The target was an endonuclease from bacteria, and the sequence used may be only one domain of it: MEFSRDDLNEAKRQIDSTLHKLRETIKTFESKENQGRYKSQITLARRRVKAFEIANYLIENELKS

The binder was a nanobody, numbered here sequentially along its chain, and its starting sequence was: QVQLQESGGGLVQAGGSLRLSCAASGSISSSDPMGWYRQAPGKQREFVAISLEESTIYAGSVKGRFTISRDNAKNTVYLQMNSLEPEDTAVYYCNVRSKKARYWGQGTQVTVSA

Structure prediction before any mutation:
Amino acid sequence: MEFSRDDLNEAKRQIDSTLHKLRETIKTFESKENQGRYKSQITLARRRVKAFEIANYLIENELKS
Amino acid sequence: QVQLQESGGGLVQAGGSLRLSCAASGSISSSDPMGWYRQAPGKQREFVAISLEESTIYAGSVKGRFTISRDNAKNTVYLQMNSLEPEDTAVYYCNVRSKKARYWGQGTQVTVSA
């Protein structure tokens, strides 16, 4: 492992915070009656959620290996 | 301590389908990744699919043919395997990554005959 456990834990904390905000943004856009208006924003946010979930998975693997 | 029990393996003809199940007992969260790996004779274990908190990821060789799903009420993950090919023949292992550790099942054999 090239990175310290403290750096990996901090990275995970920052990613978790960002994921929370992205998920709340998606919920807000999906709750609007005219959510079709926000379709591209929802799609981008979901792509970012997936990317960050992958990153968290890889970080957790390093922390638990 | 987490224990994993796979089921649903067996013998199937090419082009057929199987559905694997993996039930977890013990302390896991719905946000703990659960998934499937496989190992063919003489090969290294390889990634198949994983269910993350809200996303699913597939190995390129199974994308479009396999579907992972999760029942959080039962702490169970499923792998629906369609359009099976002889190259899918392997022991399929369930995996969960809890906050404490990674856990593996004992595996279930899937054999795809021509």

Every structure and every binding effect described below was computed, not measured.

### Arg102 to Lys

The first mutant changed Arg102, in the third CDR loop, to Lys. In the baseline, Arg102 hydrogen-bonded to Tyr57 of the target. The mutant was predicted to bind about as tightly as the baseline, which was kept. Lys102 only grazed the target's Lys64, and the hydrogen bond to Tyr57 was gone. The change preserved the positive charge, which may be why little was gained or lost overall.

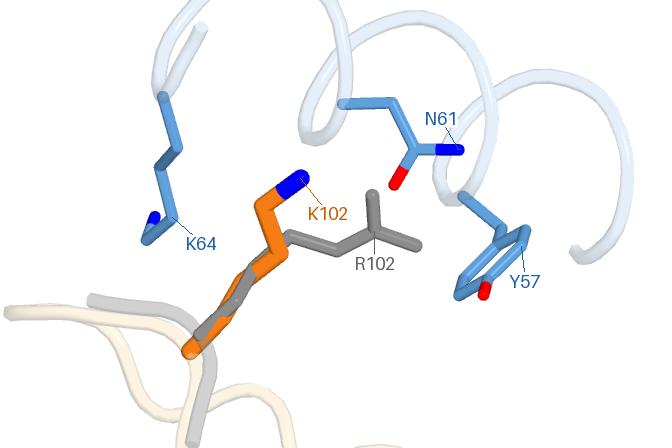
Arg102 to Lys, with the old side chain in gray, the new one in orange and the target's Tyr57, Asn61 and Lys64 in blue. These views use one predicted model apiece and draw its polar contacts as dashes; the description keeps to bonds found in a majority of the models.

### Ile50 to Trp

Ile50, in the second CDR loop, lay against the target's Tyr57, and this mutant replaced it with Trp. It was predicted to bind more weakly, so the baseline stayed as it was. The model gave no reliable placement of the mutant on the target, so no new contacts can be read from it. Trp is much larger than Ile, and the space beside Tyr57 may not have accommodated it.

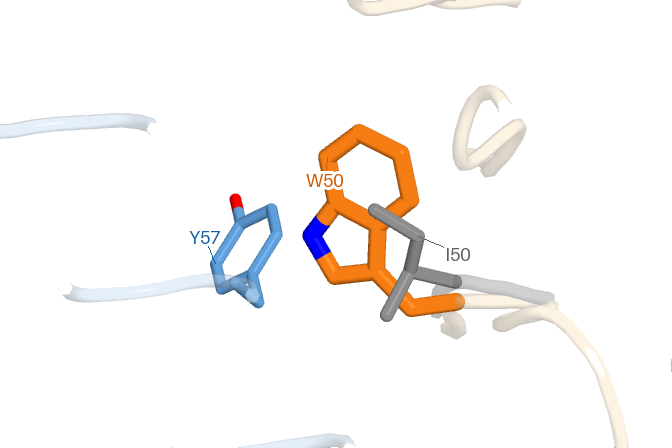
Ile50 to Trp, near the target's Tyr57.

### Ser98 to Gly

Ser98, in the third CDR loop, made only slight contact with the target's Lys64. The change to Gly removed its side chain. Predicted binding was essentially unchanged, and the baseline was retained. The backbone of Gly98 now hydrogen-bonded to Lys64, a contact that needs no side chain. The serine hydroxyl had probably contributed little.

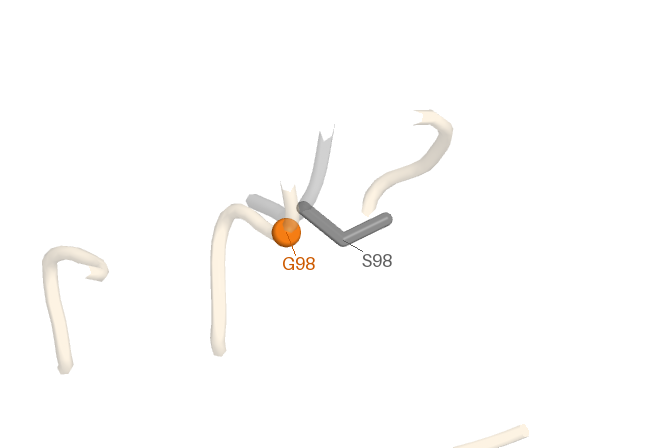
Ser98 to Gly, with no target residue close enough to be drawn.

### Ser98 to Tyr

The same lightly engaged Ser98 was next changed to Tyr, a large aromatic residue. This mutant ranked level with the baseline, which again stood. Tyr98 held no lasting contact with the target, although Arg102 of the binder gained a hydrogen bond to the target's Asn61. The added ring seems to have found nothing to pack against, which would explain its small effect.

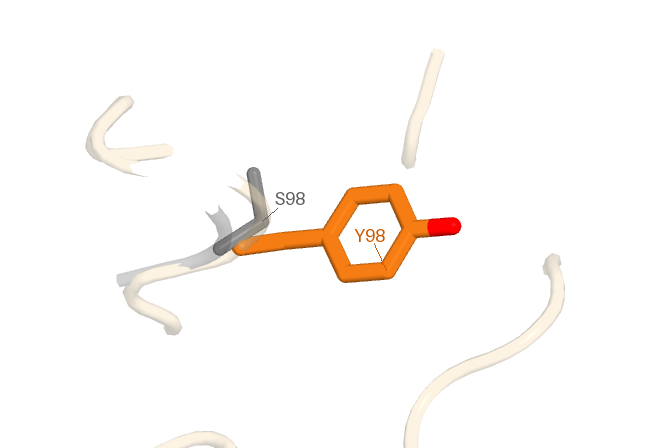
Ser98 to Tyr, with no target residue close enough to be drawn.

### Ser55 to Gly

Ser55, in the second CDR loop, packed against the target's Lys50 and hydrogen-bonded to the target's Glu53 through both its backbone and its side chain. The change to Gly was predicted to impair binding, and the baseline was not replaced. No dependable pose was obtained, so the mutant's contacts are unknown. Gly has no hydroxyl and could not have made the side-chain hydrogen bond, which is a likely part of the loss.

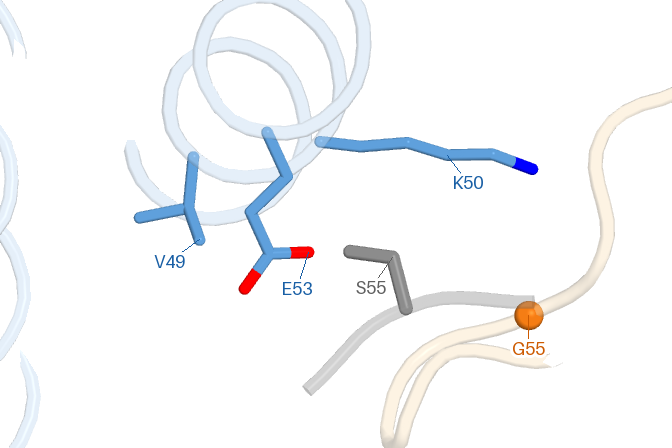
Ser55 to Gly, near the target's Val49, Lys50 and Glu53.

### Arg97 to Leu

Arg97, in the third CDR loop, packed on the target's Tyr57, Glu60 and Lys64 and hydrogen-bonded to Asn61, but its positive charge sat close to that of Lys64. Changed to Leu, it was predicted to bind more tightly, and the mutant became the new baseline. Leu97 packed on Tyr57, Glu60, Asn61 and Lys64. Nearby, the backbone of Ser98 gained a hydrogen bond to Lys64, and Arg102 gained one to Asn61. The likeliest reason is that Leu kept the packing while removing the repulsion from Lys64.

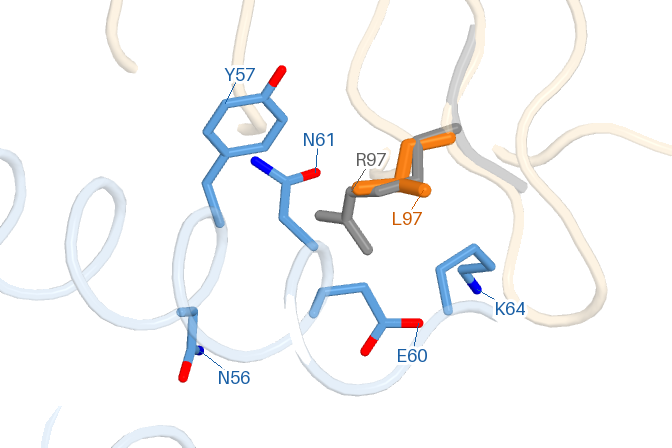
Arg97 to Leu, near the target's Asn56, Tyr57, Glu60, Asn61 and Lys64.

### Ser55 to Leu

With Leu97 in place, Ser55 still packed on the target's Lys50 and made its two hydrogen bonds to the target's Glu53. This mutant changed it to Leu. It ranked far worse in the predictions, and the baseline was kept. The modelled complex was too uncertain for contacts to be assigned. Leu is larger than Ser and cannot hydrogen-bond through its side chain, and either difference could have contributed.

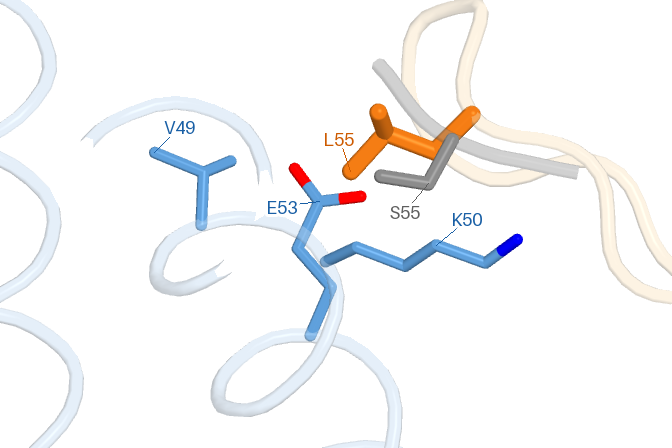
Ser55 to Leu, laid onto the earlier design's pose, near the target's Val49, Lys50 and Glu53.

### Leu52 to Lys

Leu52, in the second CDR loop, packed against the target's Glu53, Ile54 and Tyr57. The change to Lys put a charge where there had been a hydrophobic side chain. Binding was predicted to be much weaker, and the baseline did not move. Again there was no trustworthy pose to examine. A plausible cause is the cost of placing a charged group next to Ile54 and Tyr57.

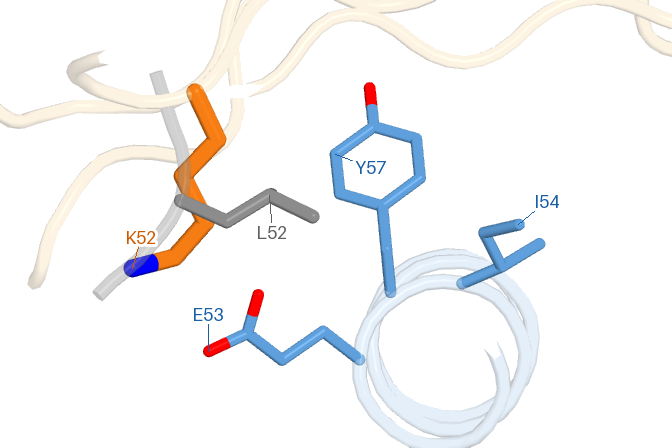
Leu52 to Lys, near the target's Glu53, Ile54 and Tyr57.

### Ser98 to Thr

In this baseline the backbone of Ser98 hydrogen-bonded to the target's Lys64. The change to Thr added one methyl group. The mutant was predicted to bind about equally well, so the baseline was left alone. Thr98 lost the backbone hydrogen bond and made only faint contact with Glu60 and Lys64. That single bond therefore seems to have carried little weight in the prediction.

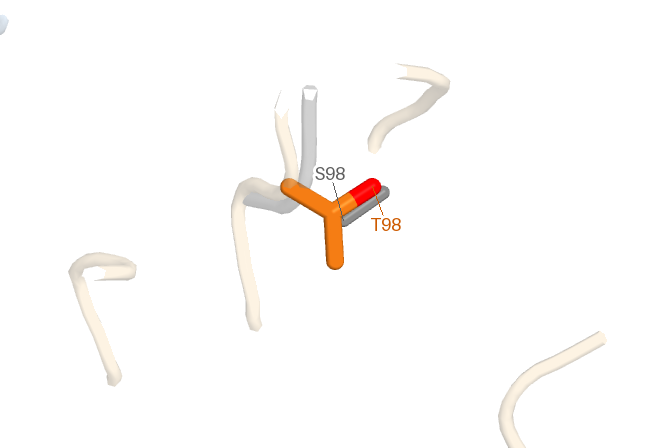
Ser98 to Thr, with no target residue close enough to be drawn.

### Arg102 to Tyr

Arg102 now hydrogen-bonded to the target's Asn61. Changed to Tyr, it was predicted to bind more weakly, and the baseline was kept. Tyr102 actually made more contacts of its own, with hydrogen bonds to Tyr57 and Asn61 and packing on Asn61 and Lys64. Its neighbors lost out, however: Leu97 no longer packed on Lys64, and the backbones of Ser98 and Lys99 lost their hydrogen bonds to it. The bulky ring may have disturbed the rest of the loop.

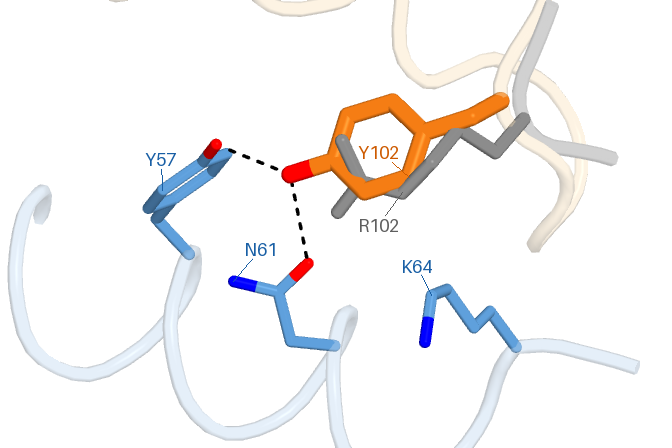
Arg102 to Tyr, near the target's Tyr57, Asn61 and Lys64.

### Arg102 to Lys, alongside Leu97

The change from the first mutant was made again, this time with Leu at position 97. Arg102 started from its hydrogen bond to the target's Asn61. The mutant ranked better in the predictions and became the new baseline. Lys102 kept the bond to Asn61 and also packed on Lys64, while the backbone of Lys99 lost its hydrogen bond to Lys64. These contacts do not fully explain the gain. Since the same change had been neutral beside Arg97, its benefit may depend on Leu97.

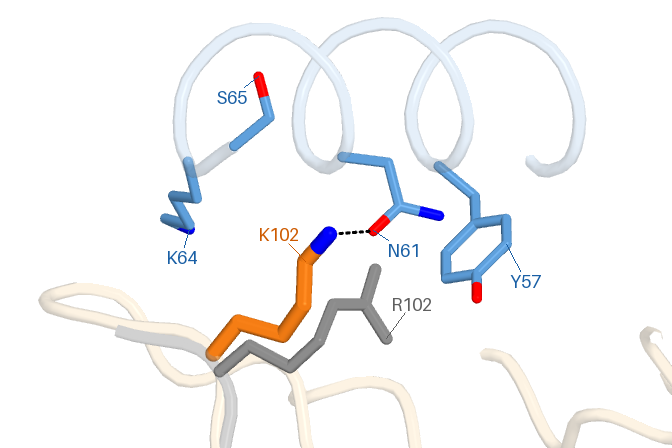
Arg102 to Lys in the Leu97 background, near the target's Tyr57, Asn61, Lys64 and Ser65.

### Leu52 to Lys, alongside Lys102

Leu52, here packed on the target's Glu53 and Tyr57, was once more changed to Lys. The predicted loss was again large, and the baseline stood. This time the contacts could be read. Lys52 still packed on both residues and formed a salt bridge with the target's Glu60. The binder's own Glu53 now packed on the target's Glu53, and the backbone of Thr56 hydrogen-bonded to Lys50. In exchange, the binder's Glu53 and Glu54 both lost their salt bridges with the target's Arg23, and Glu54 lost its backbone hydrogen bond to the target's Glu53. One salt bridge gained probably did not repay two lost.

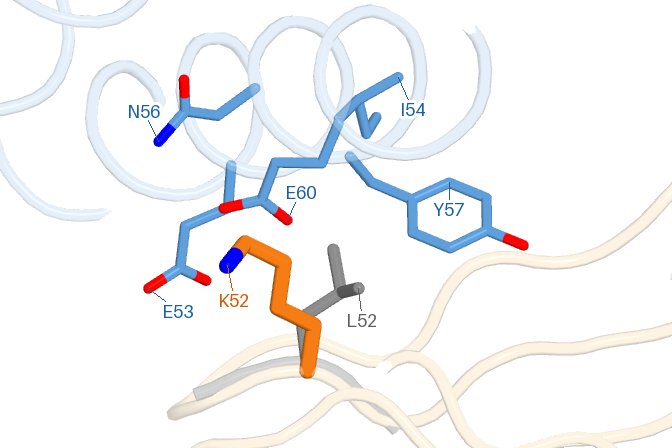
Leu52 to Lys in the Lys102 background, near the target's Glu53, Ile54, Asn56, Tyr57 and Glu60.

### Ser55 to Tyr

Ser55, with its packing on the target's Lys50 and its paired hydrogen bonds to Glu53, was changed to Tyr. The mutant was predicted to bind far more weakly and was set aside. Tyr55 still packed on Lys50, and its side chain hydrogen-bonded to the backbone of the target's Arg46, but the bonds to Glu53 were gone. Elsewhere, the backbone of Lys99 regained its bond to Lys64 and Lys102 packed on Ser65, while the binder's Glu53 and Glu54 lost their salt bridges with Arg23, and Glu54 its backbone bond to the target's Glu53. A side chain this large probably could not fit without shifting the loop.

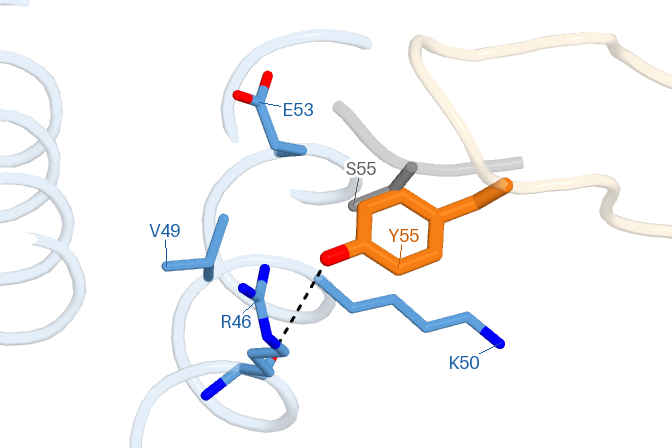
Ser55 to Tyr, near the target's Arg46, Val49, Lys50 and Glu53.

### Ser98 to Glu

Ser98 was bonded to the target's Lys64 through its backbone, and the change to Glu placed a negative charge near that lysine. Predicted binding hardly differed, and the baseline remained. The backbone hydrogen bond persisted, but the new carboxylate formed no salt bridge, which fits the lack of effect.

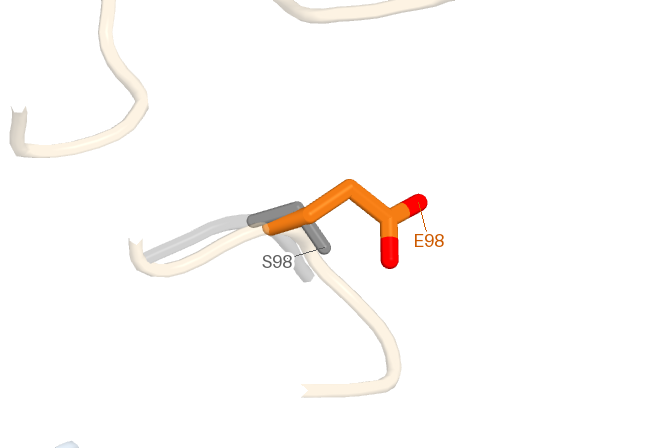
Ser98 to Glu, with no target residue close enough to be drawn.

### Pro33 to Val

Pro33, in the first CDR loop, packed on the target's Tyr57. The change to Val was predicted to impair binding, so the baseline was unchanged. Val33 still packed on Tyr57. The backbones of Thr56 and Lys99 gained hydrogen bonds to Lys50 and Lys64, whereas Ile57 lost its packing on Lys50 and Ser98 its backbone bond to Lys64. This mixed exchange does not clearly account for the result.

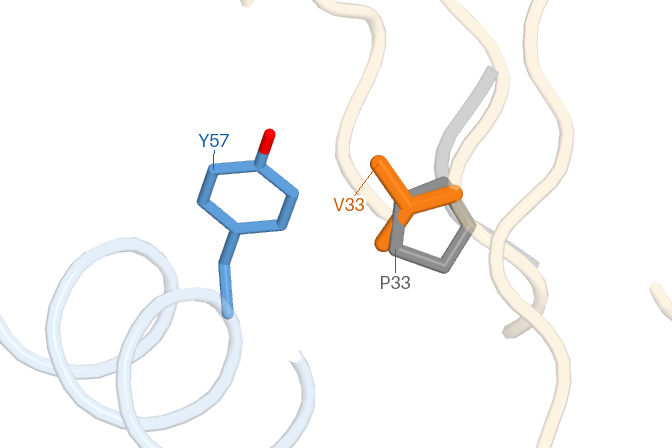
Pro33 to Val, near the target's Tyr57.

### Ile57 to Val

Ile57, in the second CDR loop, packed on the target's Lys50 and Ile54. Shortened to Val, it was predicted to improve binding, and the mutant became the baseline. Val57 packed on Ile54 alone, while the backbone of neighboring Thr56 gained a hydrogen bond to Lys50. The smaller side chain may have let the loop settle closer to Lys50, though this is only an inference.

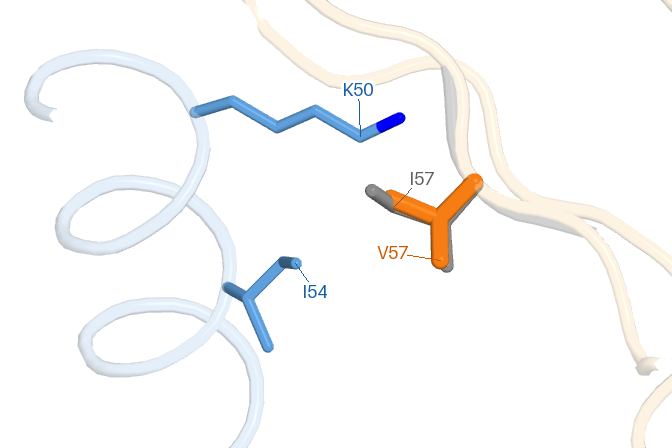
Ile57 to Val, near the target's Lys50 and Ile54.

### Ser98 to Thr, alongside Val57

Ser98, still bonded to the target's Lys64 through its backbone, was changed to Thr again. The mutant ranked on a par with the baseline, which was kept. Thr98 made the same backbone hydrogen bond, so the contacts gave no reason to expect a difference.

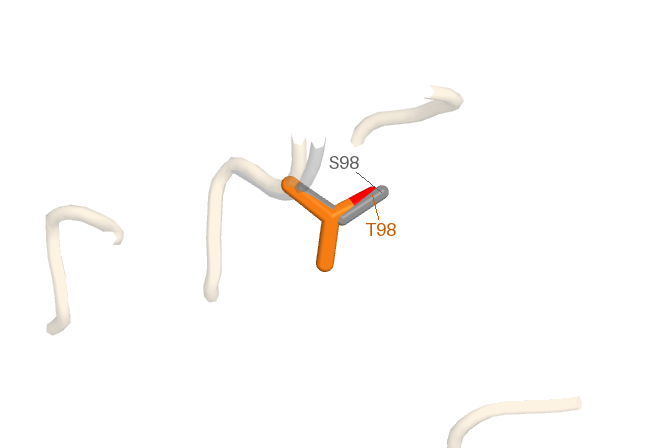
Ser98 to Thr in the Val57 background, with no target residue close enough to be drawn.

### Ile28 to Val

Ile28, in the first CDR loop, had no steady contact with the target. Its change to Val left predicted binding about the same, and the baseline stayed. Val28 made no steady contact either, consistent with a position outside the interface.

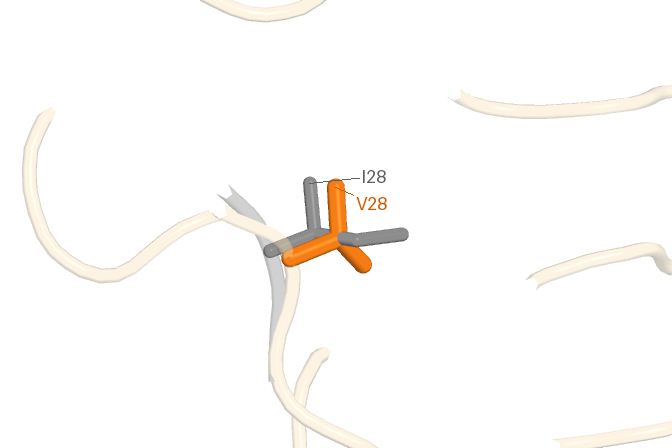
Ile28 to Val, with no target residue close enough to be drawn.

### Thr56 to Ile

Thr56, in the second CDR loop, hydrogen-bonded to the target's Lys50 through its backbone. Replacing it with Ile made no appreciable difference to predicted binding, and the baseline was not replaced. Ile56 kept the backbone bond, so the side chain's identity probably mattered little.

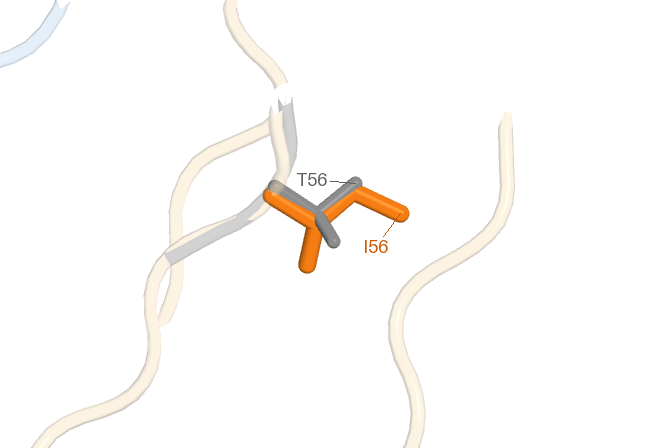
Thr56 to Ile, with no target residue close enough to be drawn.

### The final design and what the target favors

The best design carried three changes, Arg97 to Leu, Arg102 to Lys and Ile57 to Val, and was predicted to bind far more tightly than the start, with moderate confidence in its interface: QVQLQESGGGLVQAGGSLRLSCAASGSISSSDPMGWYRQAPGKQREFVAISLEESTVYAGSVKGRFTISRDNAKNTVYLQMNSLEPEDTAVYYCNVLSKKAKYWGQGTQVTVSA

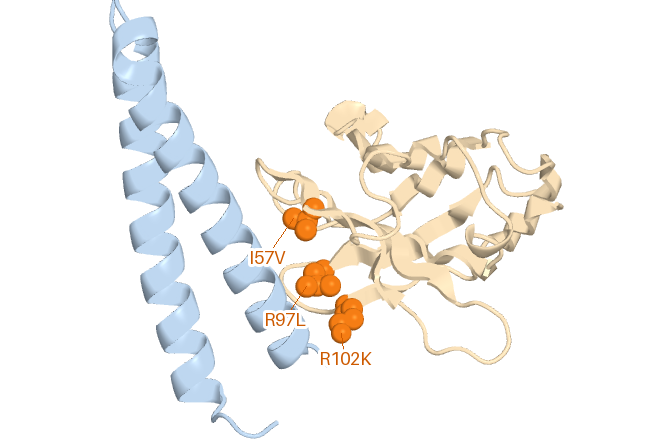
The whole final complex, with the target in pale blue, the binder in pale orange and the changed side chains as orange spheres.

The predictions favor a binder that packs hydrophobic side chains around the target's Tyr57 and Ile54 and meets the charged residues nearby with matching partners. Position 52 should stay hydrophobic, since Lys was much worse there twice. Position 50 suited Ile better than Trp, and position 33 suited Pro better than Val. Position 57 favored the smaller Val over Ile.

Ser55 appeared the least replaceable: Gly, Leu and Tyr all ranked worse, which points to a small side chain able to hydrogen-bond to the target's Glu53. The binder's Glu53 and Glu54 were never changed themselves, but their salt bridges with Arg23 disappeared in two of the much weaker mutants, so they are probably worth protecting.

Near Lys64, Leu was favored over Arg at position 97. Lys at position 102 helped only once Leu97 was present, and Tyr there was unfavorable despite its added contacts. Positions 28, 56 and 98 tolerated every change tried and offer little leverage. The main things to avoid are charge at position 52, bulk at positions 50 and 55, and a positive charge at position 97 facing Lys64.